Biochemist: How does the starting antibody Fv sit on its target, the iron-sulfur cluster assembly protein CyaY from Azotobacter vinelandii?

Target: MSLTEARFHELIDDLQQNVEDVFEDSDLDVDLENSAGVLSVRFENGSQLILSRQEPLRQLWLAARSGGFHFDYDEAGGRWICDASGDSLGELLARVTLEQIGEELEFPEL

Starting design: VH: QVTLVESGGGVVQPGRSLRLSCAFSGFSLSTTVVGVGWIRQAPGKGLEWVAHIYFEDDKYYNPALKSRFTISRDNSKNTLYLQMNSLRAEDTAVYFCARIEWQNDHLFDYWGQGTTVTVSS VL: DIQMTQSPSFLSASVGDRVSITCKASQDIKYKVAWYQQKPGKAPKLLIYFASLLQSGVPDRFSGSGSGTDFTLTISSLQPEDFATYYCQQYYSTPWTFGQGTKLEIK

The predicted pose of the binder on its target:
Amino acid sequence: MSLTEARFHELIDDLQQNVEDVFEDSDLDVDLENSAGVLSVRFENGSQLILSRQEPLRQLWLAARSGGFHFDYDEAGGRWICDASGDSLGELLARVTLEQIGEELEFPEL
Amino acid sequence: QVTLVESGGGVVQPGRSLRLSCAFSGFSLSTTVVGVGWIRQAPGKGLEWVAHIYFEDDKYYNPALKSRFTISRDNSKNTLYLQMNSLRAEDTAVYFCARIEWQNDHLFDYWGQGTTVTVSS
Amino acid sequence: DIQMTQSPSFLSASVGDRVSITCKASQDIKYKVAWYQQKPGKAPKLLIYFASLLQSGVPDRFSGSGSGTDFTLTISSLQPEDFATYYCQQYYSTPWTFGQGTKLEIK
Repeated sequence: MSLTEARFHELIDDLQQNVEDVFEDSDLDVDLENSAGVLSVRFENGSQLILSRQEPLRQLWLAARSGGFHFDYDEAGGRWICDASGDSLGELLARVTLEQIGEELEFPEL
Repeated sequence: QVTLVESGGGVVQPGRSLRLSCAFSGFSLSTTVVGVGWIRQAPGKGLEWVAHIYFEDDKYYNPALKSRFTISRDNSKNTLYLQMNSLRAEDTAVYFCARIEWQNDHLFDYWGQGTTVTVSS
Repeated sequence: DIQMTQSPSFLSASVGDRVSITCKASQDIKYKVAWYQQKPGKAPKLLIYFASLLQSGVPDRFSGSGSGTDFTLTISSLQPEDFATYYCQQYYSTPWTFGQGTKLEIK
């Protein structure tokens, strides 16, 4: 069952706010920018995470140092699932954050 | 506007070395989601990925070439390099420089014109 | 290594025809396929990325479809300027590999 356009954007807005909250509540010195529906997280070492939306596919896209990851929303589970690996967005965010800055963060179910 | 311009090609004898350069503008390797790479095309043949590099020293190589080819960059000059050692006749090709942009999955979205390497005695 | 096999290797068609070029991956690569057009003496040009998404500035007569192992590039109404060689490329895992190419000629 595919998402409506409005539902899709609502879900992306919610996940982006949750990600911002995790970083804002952390002790990490990060630069957060949310512009035109794209969330950029820039770490002190200059590396980034970018969370964007691919509306025609109803996908969340995560760009990280290790590559691009693409997620479908699982309505039954209430979270975003990587189409290549089956990992949740929360699992991948934790992994790429650890890889890029050596910090262990916990993300809610995303 | 994104541009990439290759240089350093030429005619060389087998066993010699050659260093290719790619000067690029309109973007920077200051973000982890942008990279640049080398793709080659032998005369009358298809495309072959050679290597690419991202943000820091995150480098990826075609395993068949890794022992002889080294990718590098100079951030102050917005320049990508390919050092090719122990050249063989089969390395004869046009070498293209191209950009990678992960945010939109744009693999090789901008290409240079290529520079020709000919390895012959 | 993931092999990408294109068919046909050579295709002859008339202006206005609908043509399709297929690319088969040796393993499941999800949607991680790009398509390129290359004219003689020129650099390749990106047409399609992520199996089906159209690059900016590319005419909408070009489309891509497929997932997993089987992918298709379609030109809905062939134009004289579409005379070129077409390549698929997987970017699911390194080494990144291209198909062998399909040369499209106009009758």

Structural biologist: All structures and outcomes here are computed predictions, plausible but untested by experiment. Numbering is sequential along each chain; H: and L: mark the heavy and light chains, and target residues have no prefix.

The Fv lies across the target's strands. H:V33 rests on I50 and A63, H:W102 covers G67 and G68, and H:D58 forms a salt bridge with R65. H:D105 and L:K32 hydrogen-bond to H70, while L:F50 and L:L53 meet L57 and W61.

Biochemist: What happens with H:T32Y, H:D58Y and H:N104W together?

Structural biologist: Predicted affinity decreases sharply. In the parent sequence, H:T32 in CDR-H1 bonds to the Q48 backbone, H:D58 in CDR-H2 pairs with R65, and H:N104 in CDR-H3 grazes W61. The mutant has no reliable pose, so crowding by the rings and loss of the charge pair are only possible explanations.

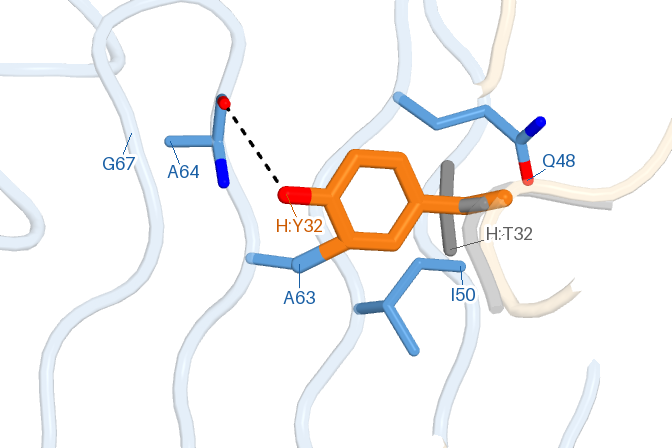
H:T32Y near Q48, I50 and A63, with the old binder overlaid on the new pose, the old side chain gray, the new orange and target residues blue. Dashes in these pictures mark polar contacts in a single prediction; a bond that most other predictions lack is treated as absent in the text.

Biochemist: And H:V33G, H:N104M and L:Y31N?

Structural biologist: That is a large predicted loss, and the Fv cannot be placed with confidence. H:N104 and L:Y31 only brush W61 and D83, respectively, whereas H:V33 makes a nonpolar contact with I50 and A63. Glycine would remove that contact and may loosen CDR-H1, though its effect is not isolated.

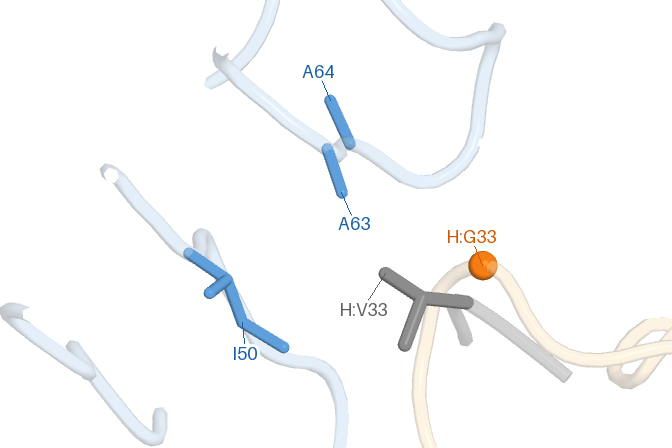
H:V33G beside target I50, A63 and A64.

Biochemist: How about H:N104L, H:D105N and L:Y31Q?

Structural biologist: They are strongly disfavored by the calculation, so the starting design remains the parent sequence. Of the original residues, only H:D105 is closely engaged, lying against W61 and bonding to H70. Asparagine keeps its shape without its charge, which may matter, but there is no dependable pose to inspect.

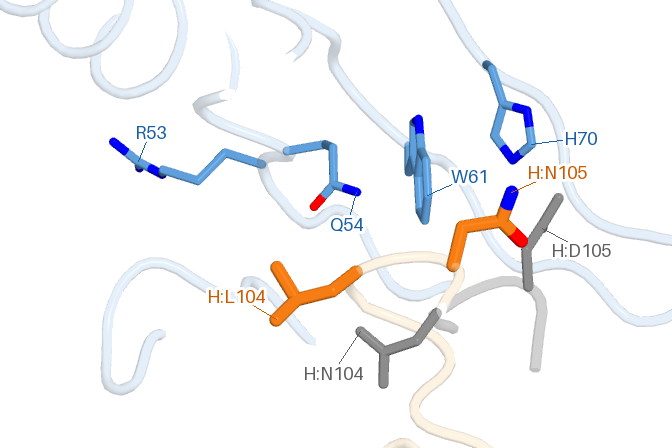
H:D105N and H:N104L with target Q54, W61 and H70.

Biochemist: What do L:Y31R, L:K32Y and L:L53F do?

Structural biologist: Together they are predicted to be advantageous, and this mutant becomes the parent sequence. In CDR-L1, L:R31 reaches the helical L57. L:Y32 gives up lysine's bond to the G68 backbone but hydrogen-bonds to both H70 and D83 and touches A84. In CDR-L2, L:F53 keeps leucine's partners, Q54, L57 and W61.

A rigid ring bridging two polar groups plausibly helps, though no replacement can be credited alone. Elsewhere, H:D58 loses its packing against R65, as does L:K30 against A84.

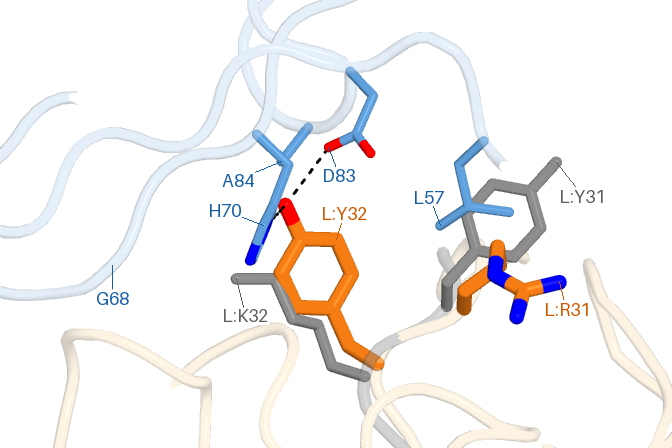
L:K32Y and L:Y31R among target L57, G68, H70, D83 and A84.

Biochemist: What about L:K30R next door?

Structural biologist: It is predicted to be tolerated, with no real change, and is not kept. Lysine skims D83; arginine lies against it and bonds to its backbone, and H:D58 regains R65. The added contacts bring no evident benefit.

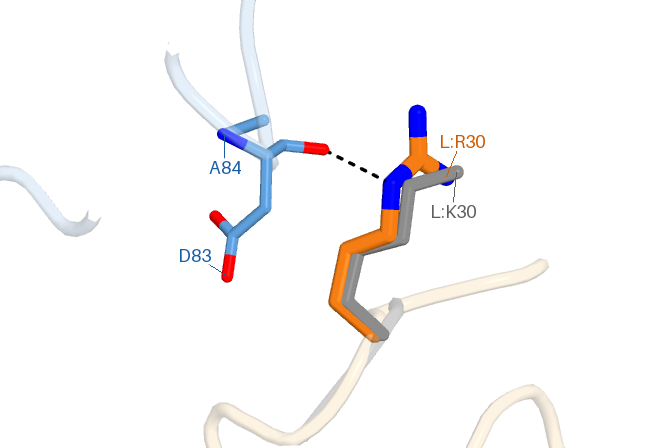
L:K30R beside target D83 and A84.

Biochemist: And L:R31I, L:Y32K and L:F53L?

Structural biologist: These are computed to be highly unfavorable, leaving no trustworthy pose. The tyrosine bridging H70 and D83 goes, along with the arginine on L57 and the ring at L:53. Two replacements simply restore starting residues, and the start does have a defined pose, so the branched isoleucine may add a penalty of its own.

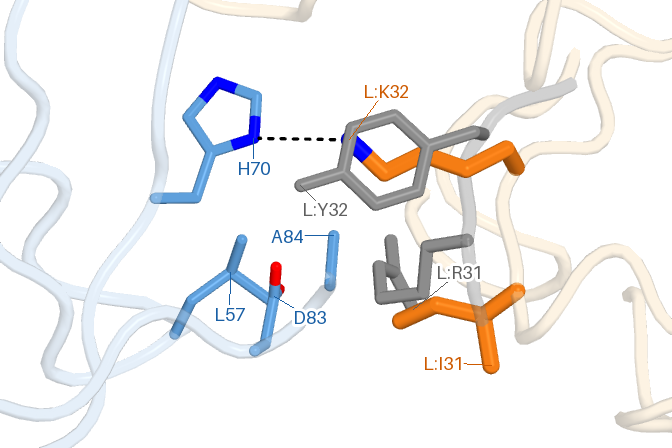
L:Y32K and L:R31I with target L57, H70 and D83.

Biochemist: How does L:F50H fare?

Structural biologist: Predicted affinity is about unchanged, and phenylalanine stays. Histidine keeps W61 and H70 but loses L57, suggesting that a smaller, more polar ring can serve at this CDR-L2 position. Other shifts may compensate: L:F53 reaches P56, and H:E56 and H:D58 take over from H:F55 against R65.

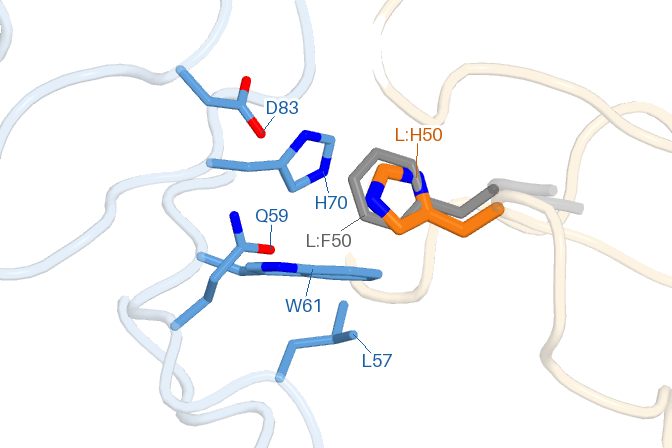
L:F50H among target L57, W61 and H70.

Biochemist: What of H:W102N with H:Q103I?

Structural biologist: The pair is predicted to be severely damaging. In CDR-H3, H:W102 covers G67 and G68, and H:Q103 meets I50. Glycines leave backbone exposed for a broad ring to lie on, which asparagine probably cannot match. The mutant's placement is uncertain, however, and isoleucine may contribute.

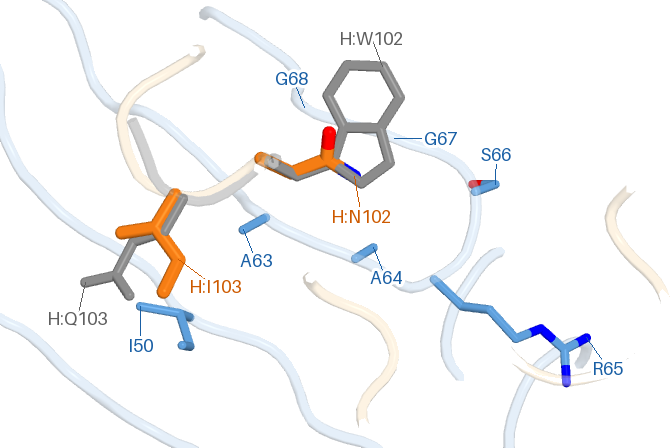
H:W102N and H:Q103I near target I50, A63, G67 and G68.

Biochemist: And H:T32S with L:F50Y?

Structural biologist: Predicted affinity increases, and both enter the parent sequence. L:Y50 retains L57, W61 and H70 while adding hydrogen bonds to Q59 and D83. H:S32, like the threonine before it, makes only glancing contact around Q48. Elsewhere, H:D58 settles against R65 and L:K30 against D83. Tyrosine's hydroxyl is the more obvious explanation, but the serine could share the credit.

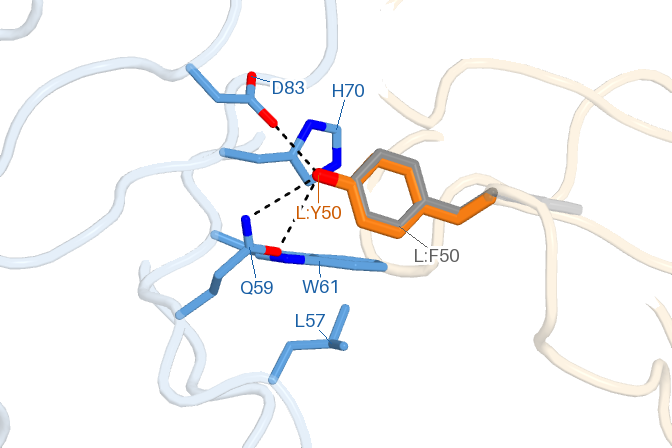
L:F50Y with target L57, Q59, W61, H70 and D83.

Biochemist: What does L:R31D do?

Structural biologist: Alone, it gives a large predicted loss, without a credible pose. Arginine's long side chain lies against L57. Aspartate may be too short to do that, and could also be repelled by nearby D83.

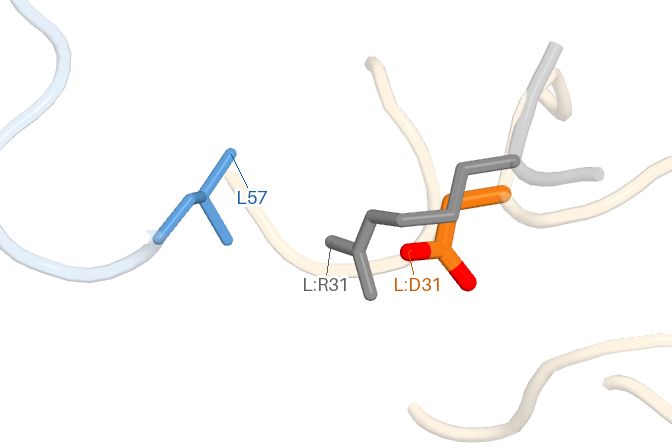
L:R31D beside target L57.

Biochemist: How about H:S32T and H:W102G?

Structural biologist: The calculation strongly disfavors them and settles on no convincing arrangement. H:S32 only brushes G46 through Q48, and earlier parent sequences accommodate threonine there. Removing the tryptophan from G67 and G68, while making CDR-H3 more flexible, seems the likelier cause.

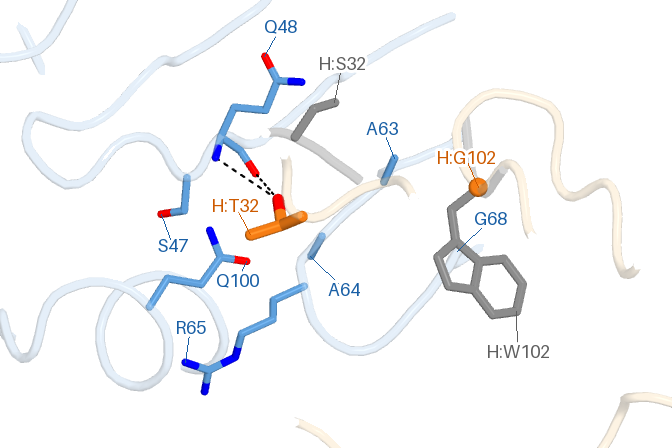
H:S32T and H:W102G near target S47, Q48, A63 and G68.

Biochemist: And H:S32T paired with H:D105S?

Structural biologist: Predicted affinity decreases steeply, and the new contacts cannot be trusted. H:D105 touches W61 and bonds to H70; serine is shorter and neutral, so it may not sustain that bond. A contribution from threonine cannot be excluded.

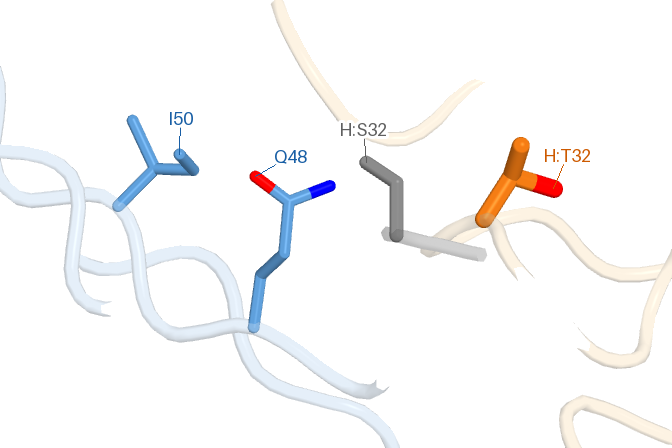
H:S32T beside target Q48 and I50.

Biochemist: What happens with H:H106F?

Structural biologist: It brings a large predicted gain and joins the parent sequence. The CDR-H3 histidine has no persistent target contact, whereas phenylalanine covers A63, G67 and G68. H:W102 moves from those glycines onto I50 and A63, H:Q103 leaves I50, and framework L:Y49 meets W61. The benefit probably comes from two aromatic rings now sharing this largely nonpolar patch.

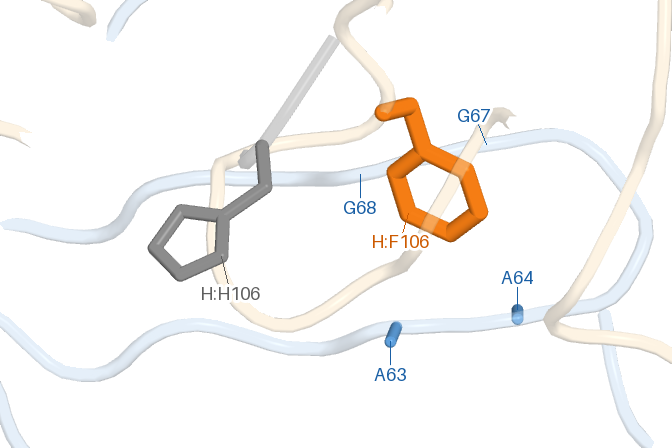
H:H106F near target A63, G67 and G68, with the old binder overlaid on the new pose.

Biochemist: And H:D105G?

Structural biologist: It is computed to be very unfavorable and is dropped. No reliable pose emerges, but glycine has no side chain to meet W61 or bond to H70. This single replacement supports the suspicion that losing the aspartate also hurts the asparagine and serine mutants.

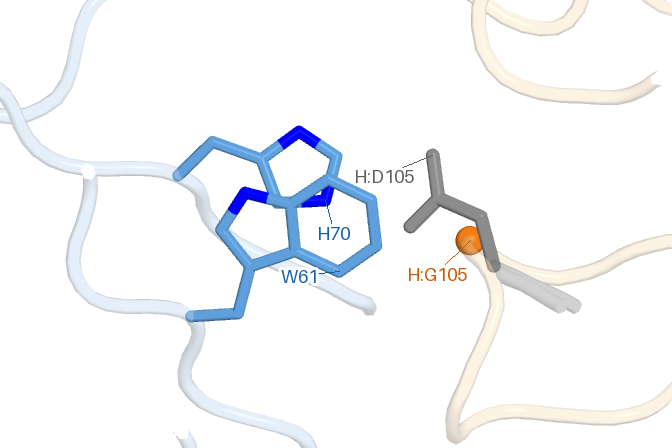
H:D105G beside target W61 and H70.

Biochemist: Which design comes out best overall?

Structural biologist: The one carrying H:T32S, H:H106F, L:Y31R, L:K32Y, L:F50Y and L:L53F. Its predicted affinity is far above the start's, and its interface is modelled with confidence.

Its sequence: VH: QVTLVESGGGVVQPGRSLRLSCAFSGFSLSTSVVGVGWIRQAPGKGLEWVAHIYFEDDKYYNPALKSRFTISRDNSKNTLYLQMNSLRAEDTAVYFCARIEWQNDFLFDYWGQGTTVTVSS VL: DIQMTQSPSFLSASVGDRVSITCKASQDIKRYVAWYQQKPGKAPKLLIYYASFLQSGVPDRFSGSGSGTDFTLTISSLQPEDFATYYCQQYYSTPWTFGQGTKLEIK

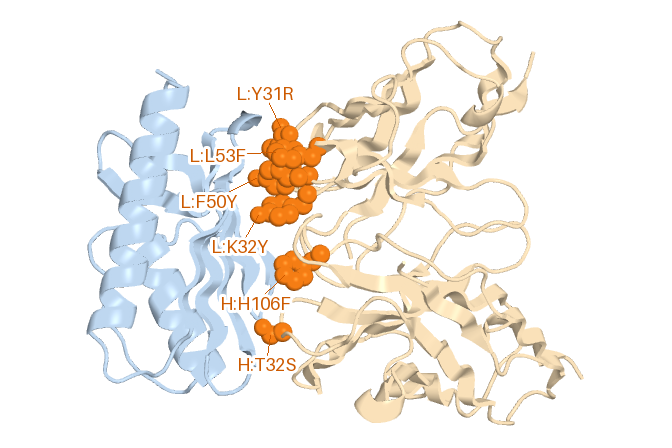
The whole final complex, with the target pale blue, the binder pale orange and side chains that differ from the start as orange spheres.

Biochemist: So what does this target want from a binder?

Structural biologist: The predictions favor aromatic cover on the strands, with H:W102 over I50 and A63 and H:F106 over G67 and G68. Around H70 they favor hydrogen-bonding partners: aspartate at H:105, and tyrosines at L:32 and L:50 that also reach D83. L:R31 and L:F53 cover L57, while H:E56 and H:D58 pair with R65. Support for the tyrosines and L:F53 comes only from combined replacements, and there is some latitude for arginine at L:30 or histidine at L:50.

The clearest things to avoid are aspartate at L:31 and removal of the H:105 side chain. Combined mutants also argue against shrinking H:W102 or H:V33, and against loading H:32, H:58 and H:104 with bulky rings together.